# Editing a nanobody against toxin RelG

Target, toxin RelG from Actinomycetes: MTWDVRFSDAALRGLDRLPVRIAQAVIEFITRTLPENPLRMSKPLQRDFEGLRSARRGDYRVFFSLNEEAGTLLVVRIAHRRDAYRPPAPTA

Starting nanobody, numbered sequentially along the chain: QVQLVESGGGLVQAGGSLRLSCAASGFSVSDYSMAWFRRAPGKEREFVAAIRRFIGQTFYTDSVKGRFTISRDHAKNTVSLQMNSLRPEDTAVYYCAAGKGSLFLFDEELYEYWGQGTRVTVSA

All structures and outcomes below were computed, and none was confirmed by experiment.

## Trial 1: D31T and F106R

With D31T in CDR1 and F106R in CDR3, computed binding went up sharply. Binder Asp31 had rested against target Val20 and hydrogen-bonded to Gln24; Thr31 kept only the Val20 contact. Elsewhere, binder Phe54 gained contact with target Val20, and binder Ile55 with target Ile27.

An uncharged threonine may suit the nonpolar valine better than a carboxylate does. Position 106 had no lasting target contact before or after, but either edit could have contributed. Both were carried forward, making this variant the parent sequence.

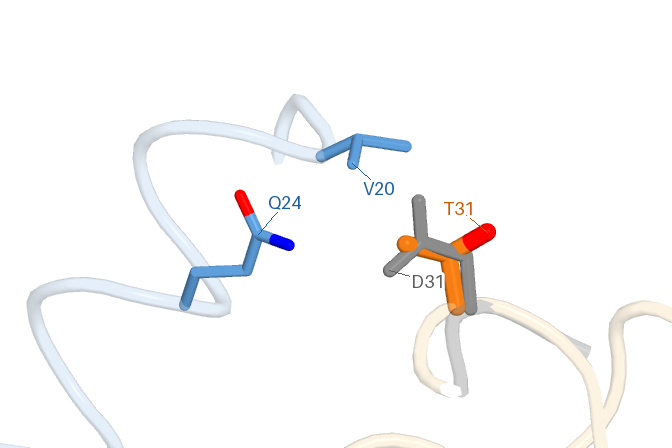
D31T beside target Val20 and Gln24, with the old side chain gray, the new one orange and target residues blue. Each close-up shows one of several predicted models, with close polar atoms joined by dashes; some don't hold up in repeat predictions, and the text doesn't count them.

## Trial 2: I55F and K100Y

The pairing of I55F in CDR2 with K100Y in CDR3 came out far behind the parent sequence in the prediction. Binder Ile55 had nestled against target Phe7 and Ile27, while binder Lys100 only grazed target Asp16. The variant could not be placed reliably. Phenylalanine is also hydrophobic, but its rigid ring may have been too bulky for the space isoleucine filled.

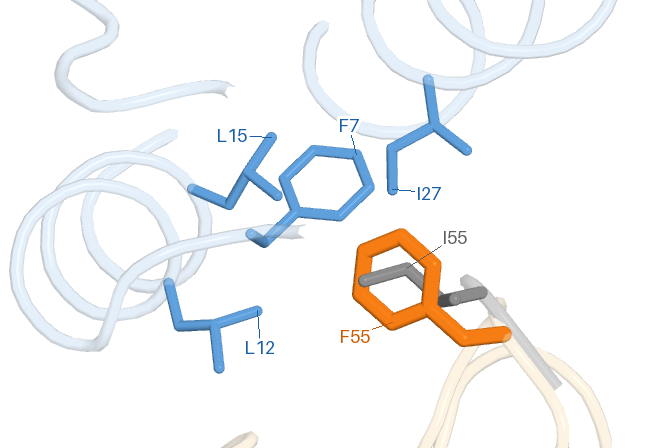
I55F with target Phe7, Leu12, Leu15 and Ile27.

## Trial 3: T31A and L103N

Computed binding went down steeply after T31A in CDR1 and L103N in CDR3. Binder Leu103 had spanned target Asp9, Leu12 and Arg13, whereas the polar Asn103 retained only Leu12. The binder's short Ala31 scarcely reached target Val20, against which threonine had packed. Both edits thinned the interface, which probably explains the decline.

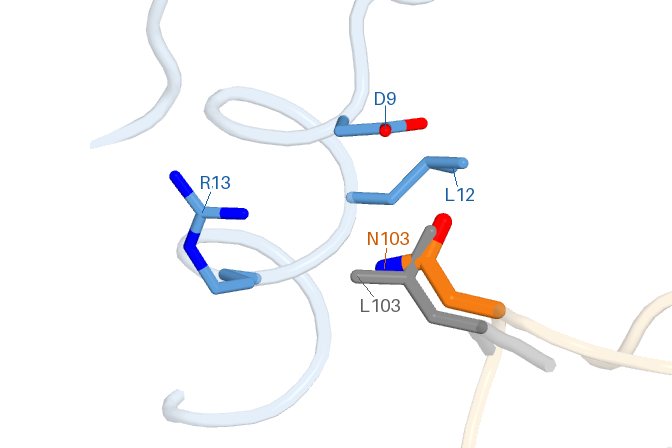
L103N with target Asp9, Leu12 and Arg13.

## Trial 4: S102T and L105P

Two CDR3 edits, S102T and L105P, left the design far behind in the prediction. Binder Ser102 had touched target Leu12 and made two hydrogen bonds to Asp16, one involving backbone; binder Leu105 had no consistent partner. No dependable complex emerged. Threonine retains a hydroxyl, so its added methyl or the proline's constraint on the loop may have been responsible.

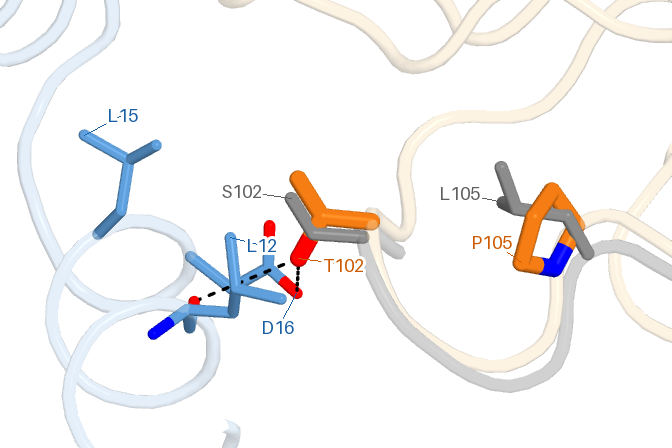
S102T and L105P with target Leu12, Leu15 and Asp16.

## Trial 5: Q57L and L103P

Q57L in CDR2 and L103P in CDR3 sent computed binding far down. Binder Gln57 had made no stable target contact, but Leu103 had covered target Asp9, Leu12 and Arg13. The variant's position was uncertain. Proline lacks leucine's reach and restricts the backbone, so it could have disturbed both this packing and the neighboring binder Ser102.

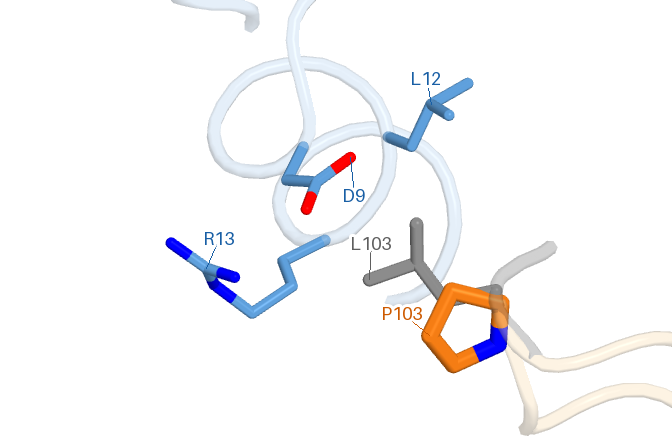
L103P laid onto the parent sequence's pose, with target Asp9, Leu12 and Arg13.

## Trial 6: R53H and I55F

The CDR2 edits R53H and I55F came out far behind in the prediction. Binder Arg53 had formed a salt bridge with target Asp16, and binder Ile55 had met target Phe7 and Ile27. The new contacts could not be trusted, but histidine, being shorter and mostly neutral, would be a poor substitute in that bridge. I55F had now appeared in two losing pairs, though never alone.

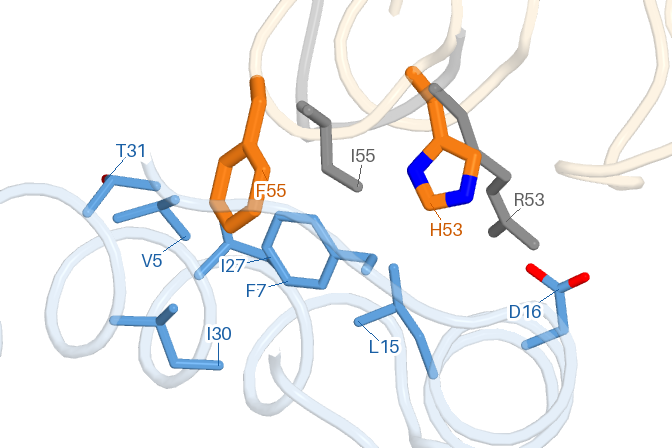
R53H and I55F laid onto the parent sequence's pose, with target residues including Phe7, Asp16 and Ile27.

## Trial 7: R53P and S102T

When R53P in CDR2 accompanied S102T in CDR3, computed binding went down heavily. Binder Arg53 and Ser102 had both engaged target Asp16, so this trial altered its partners in two loops at once. No convincing arrangement resulted. Proline cannot supply a salt bridge and may also have bent CDR2; threonine's share remained unclear.

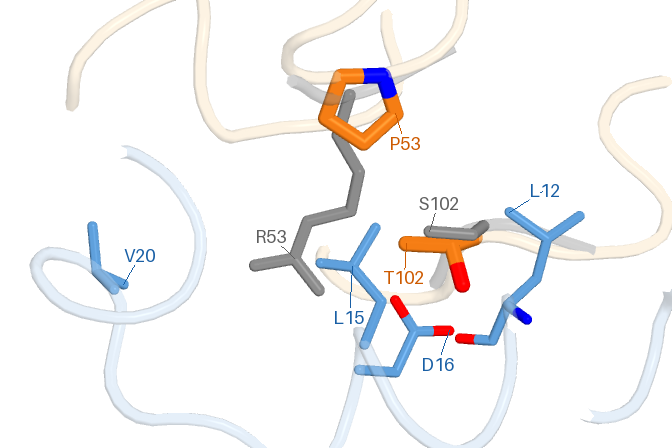
R53P and S102T laid onto the parent sequence's pose, with target Leu12, Leu15, Asp16 and Val20.

## Trial 8: R52F and R53W

The prediction put R52F and R53W, neighbors in CDR2, far behind the parent sequence. Binder Arg52 had leaned on target Leu12, and binder Arg53 had paired with target Asp16. The variant found no clear placement. Although aromatic rings offer nonpolar surface, these removed two positive charges and probably fitted less readily than the flexible arginines.

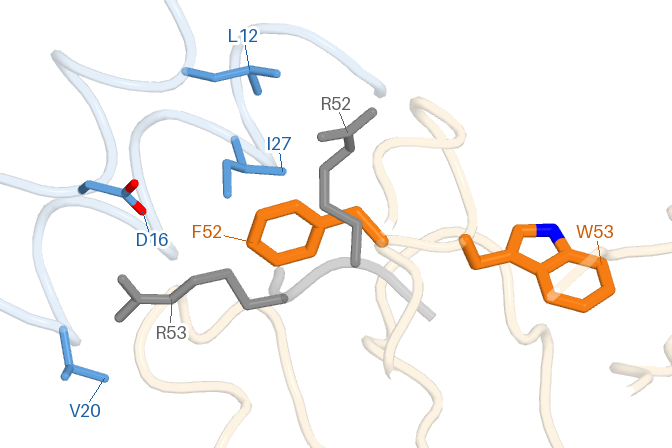
R52F and R53W with target Leu12, Asp16, Val20 and Ile27.

## Trial 9: G101R and F104G

With G101R and F104G in CDR3, computed binding went up. Binder position 101 only brushed target Asp16, whether glycine or arginine, and position 104 had no persistent target contact in either form. Binder Phe54, however, gained contact with target Ile27.

A positive charge near the aspartate or altered loop flexibility may have helped, but the edited residues' contacts did not explain the gain. Both edits became part of the parent sequence.

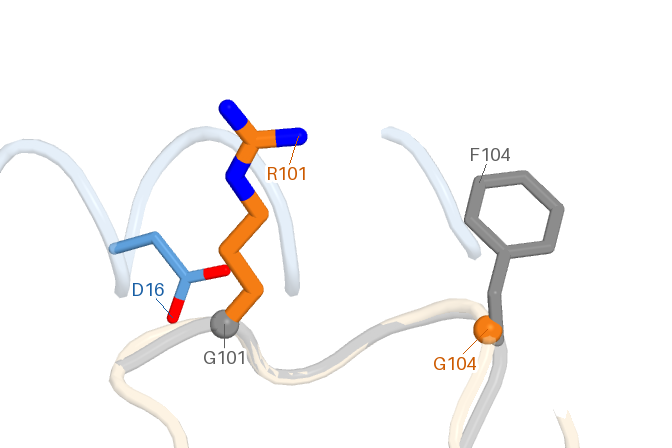
G101R and F104G with target Asp16.

## Trial 10: R101N and L103R

R101N and L103R, both in CDR3, came out far behind the new parent sequence in the prediction. Binder Asn101 skimmed target Asp16, as arginine had. Binder Arg103 preserved leucine's contacts with target Asp9, Leu12 and Arg13, but brought its positive charge close to that of Arg13. Binder Phe54 also lost target Ile27. Repulsion plausibly contributed, since a side chain can reach the same neighbors while carrying an unsuitable charge.

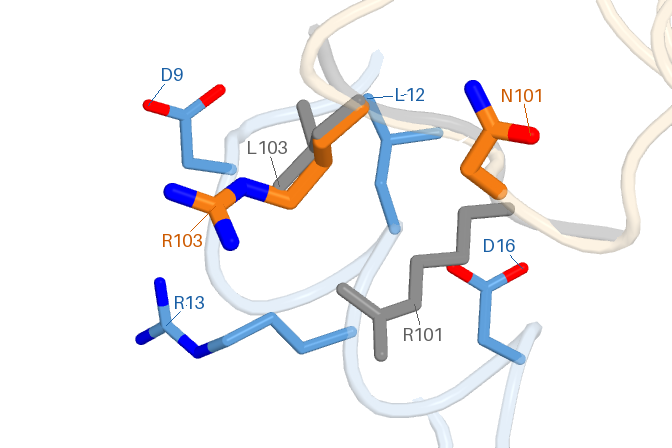
R101N and L103R with target Asp9, Leu12, Arg13 and Asp16.

## Trial 11: I55Y and S102A

Computed binding went far down with I55Y in CDR2 and S102A in CDR3. In the parent sequence, binder Ile55 lay against target Phe7, Leu15 and Ile27, and binder Ser102 hydrogen-bonded to target Asp16. The variant's binding geometry was unresolved. Tyrosine may have crowded the hydrophobic patch, while alanine removed the hydroxyl available to the aspartate.

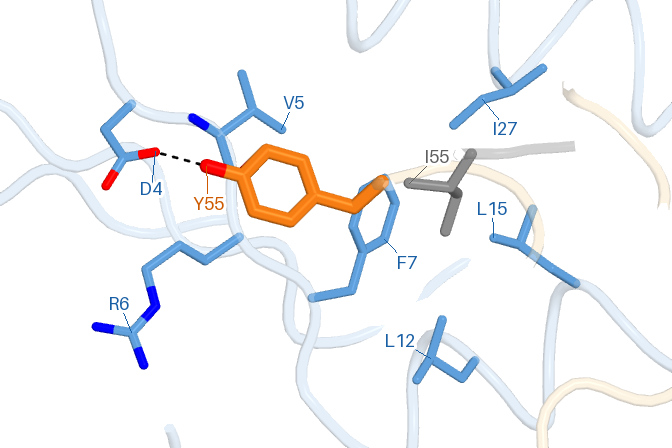
I55Y with target residues including Phe7, Leu12, Leu15 and Ile27.

## Trial 12: F54Y and S102K

The variant carrying F54Y in CDR2 and S102K in CDR3 fell far behind in the prediction. Binder Phe54 had sat among target Leu15, Val20, Ala23, Gln24 and Ile27, a largely nonpolar setting where tyrosine's hydroxyl could be costly to bury. Lysine complements target Asp16 in charge, but was perhaps too long to reproduce serine's close hydrogen bonds. No reliable structure was available to distinguish these possibilities.

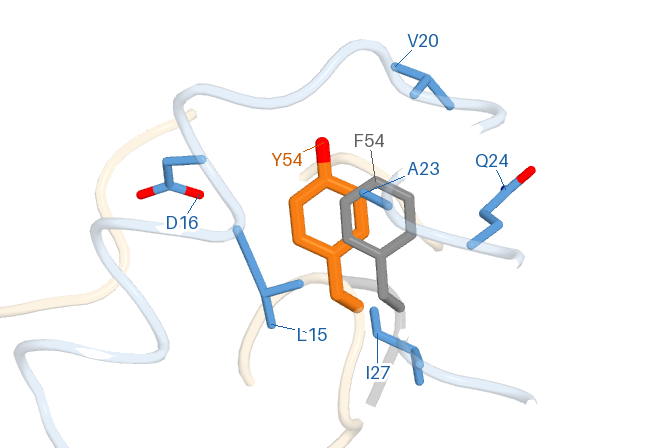
F54Y with target Leu15, Asp16, Val20, Ala23, Gln24 and Ile27.

## Trial 13: R53N and S102N

After R53N in CDR2 and S102N in CDR3, computed binding went down sharply. Both original binder residues had held target Asp16, and the variant had no well-defined place on the target. Asparagine can donate hydrogen bonds, but lacks arginine's charge and reach and is larger than serine. Polarity alone seemed insufficient around this aspartate.

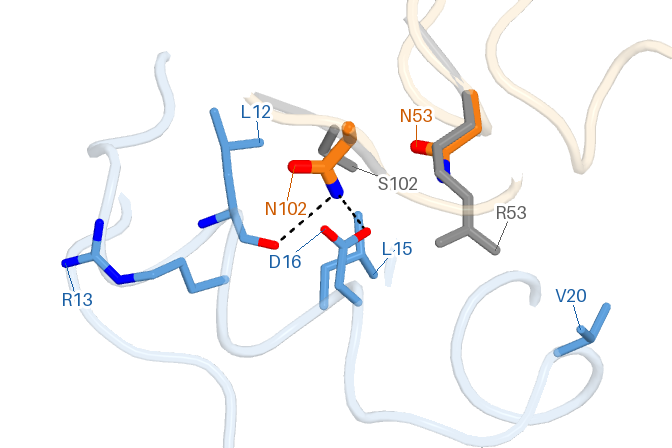
R53N and S102N with target Leu12, Arg13, Leu15, Asp16 and Val20.

## Trial 14: R52S and S102T

Together, R52S in CDR2 and S102T in CDR3 finished far behind in the prediction. Binder Thr102 kept the hydrogen bonds to target Asp16 and added one to the backbone of Leu12, while its packing shifted from Leu12 to Asp16. Binder Ser52 lost arginine's contact with target Leu12. Binder Phe54 and Ile55 also parted from target Val20 and Leu15, respectively. The extra hydrogen bond apparently could not offset the lost packing.

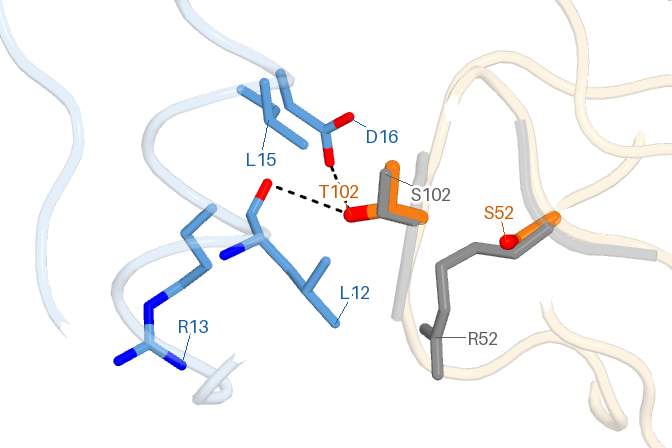
R52S and S102T with target Leu12, Arg13, Leu15 and Asp16.

## Trial 15: R52Q and S102F

R52Q in CDR2 and S102F in CDR3 drove computed binding far down. Binder Arg52 and Ser102 had both contacted target Leu12, and no credible fit was found for their replacements. Phenylalanine put a large ring where a small hydroxyl had served target Asp16, a likely mismatch, and the shorter glutamine may have compounded it.

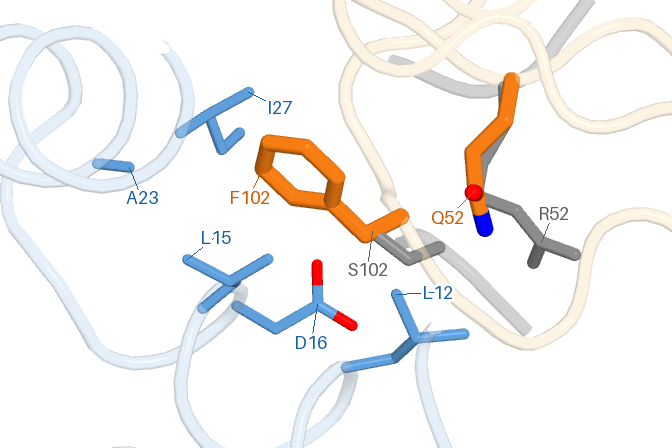
R52Q and S102F with target Leu12, Leu15, Asp16, Ala23 and Ile27.

## Trial 16: T31N and S102L

In the prediction, T31N in CDR1 with S102L in CDR3 came out far behind. Binder Thr31 had touched target Val20, and binder Ser102 had bonded to target Asp16; the variant's contacts were too uncertain to read. Leucine's side chain cannot hydrogen-bond and asparagine has no methyl group to offer valine, so both sites may have become less complementary.

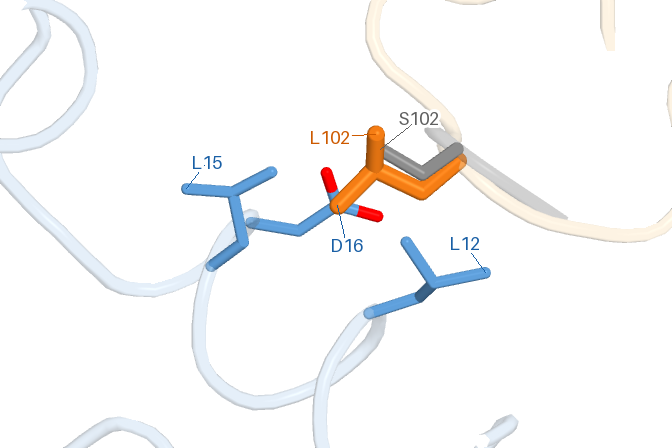
S102L laid onto the parent sequence's pose, with target Leu12, Leu15 and Asp16.

## Trial 17: S30K and R52S

Computed binding went down by a wide margin with S30K in CDR1 and R52S in CDR2. Binder position 30 remained in marginal contact with target Gln24, but Ser52 again lost target Leu12. Binder Phe54 lost target Val20 and Ile27, and binder Ile55 lost target Leu15. Similar losses in both R52S variants suggested that Arg52 helped position its hydrophobic neighbors, although neither trial isolated it.

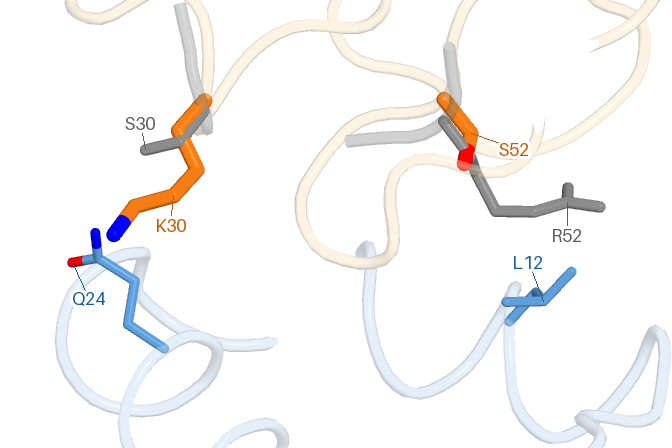
S30K and R52S with target Leu12 and Gln24.

## Trial 18: F54M and R101Q

F54M in CDR2 and R101Q in CDR3 came out behind the parent sequence in the prediction. Binder Met54 retained target Val20, Ala23 and Gln24 but gave up Leu15 and Ile27, and binder Ile55 also lost target Leu15. Binder Gln101, like arginine, hardly met target Asp16. Flexible, nonpolar methionine seemed to replace part of the ring's packing, consistent with the more moderate decline.

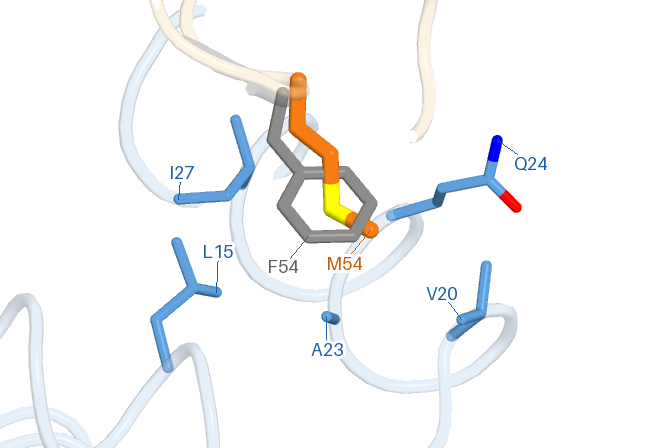
F54M with target Leu15, Val20, Ala23, Gln24 and Ile27.

## Trial 19: S102T and L103P

With the adjacent CDR3 edits S102T and L103P, computed binding went down greatly. Binder Ser102 and Leu103 had together engaged the helical target residues Asp9, Leu12, Arg13 and Asp16. The variant could not be positioned with confidence. Because threonine had preserved the hydrogen bonds in trial 14, proline was the likelier disruption, though every S102T variant had fallen behind.

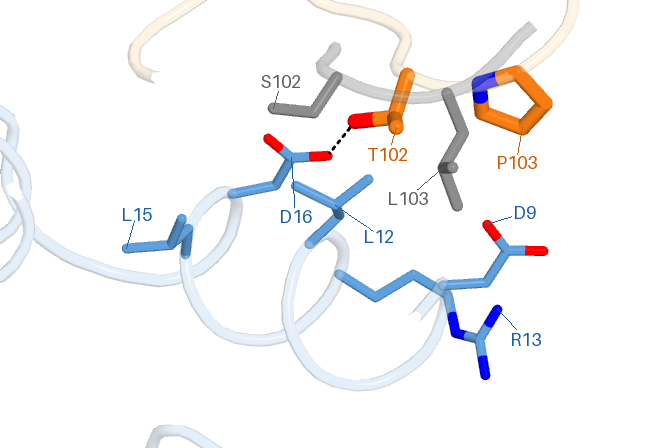
S102T and L103P with target Asp9, Leu12, Arg13, Leu15 and Asp16.

## The design with D31T, G101R, F104G and F106R

The best design combined the edits of trials 1 and 9, and came out far ahead of the starting nanobody in the prediction, with a confidently modelled interface.

Final sequence: QVQLVESGGGLVQAGGSLRLSCAASGFSVSTYSMAWFRRAPGKEREFVAAIRRFIGQTFYTDSVKGRFTISRDHAKNTVSLQMNSLRPEDTAVYYCAAGKRSLGLRDEELYEYWGQGTRVTVSA

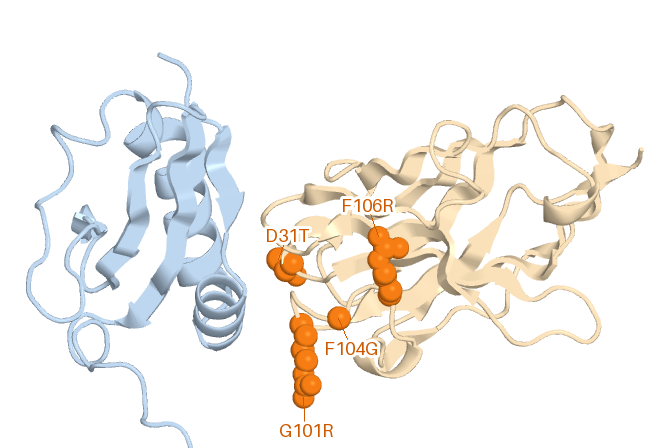
The whole final complex, with the target pale blue, the binder pale orange and side chains that differ from the start as orange spheres.

The predictions favored a binder that combined close hydrophobic packing with polar bonds to target Asp16 on a mostly helical site. That aspartate was best served by the binder's long, positive Arg53 and small, hydroxyl-bearing Ser102. Binder Phe54 supplied a nonpolar ring to the patch around target Leu15, Val20 and Ile27, and the branched binder Ile55 extended this packing to target Phe7 on a strand. Binder Arg52 reached target Leu12, the uncharged binder Leu103 covered target Asp9, Leu12 and Arg13, and the compact binder Thr31 met target Val20.

Because edits came in pairs, individual preferences remained inferences. The predictions disfavored variants that shortened binder position 52, removed the charge at 53, replaced Phe54, put aromatic rings at 55, enlarged Ser102 or removed its hydroxyl, or placed asparagine, arginine or proline at 103. They favored keeping this core intact and editing around its edge.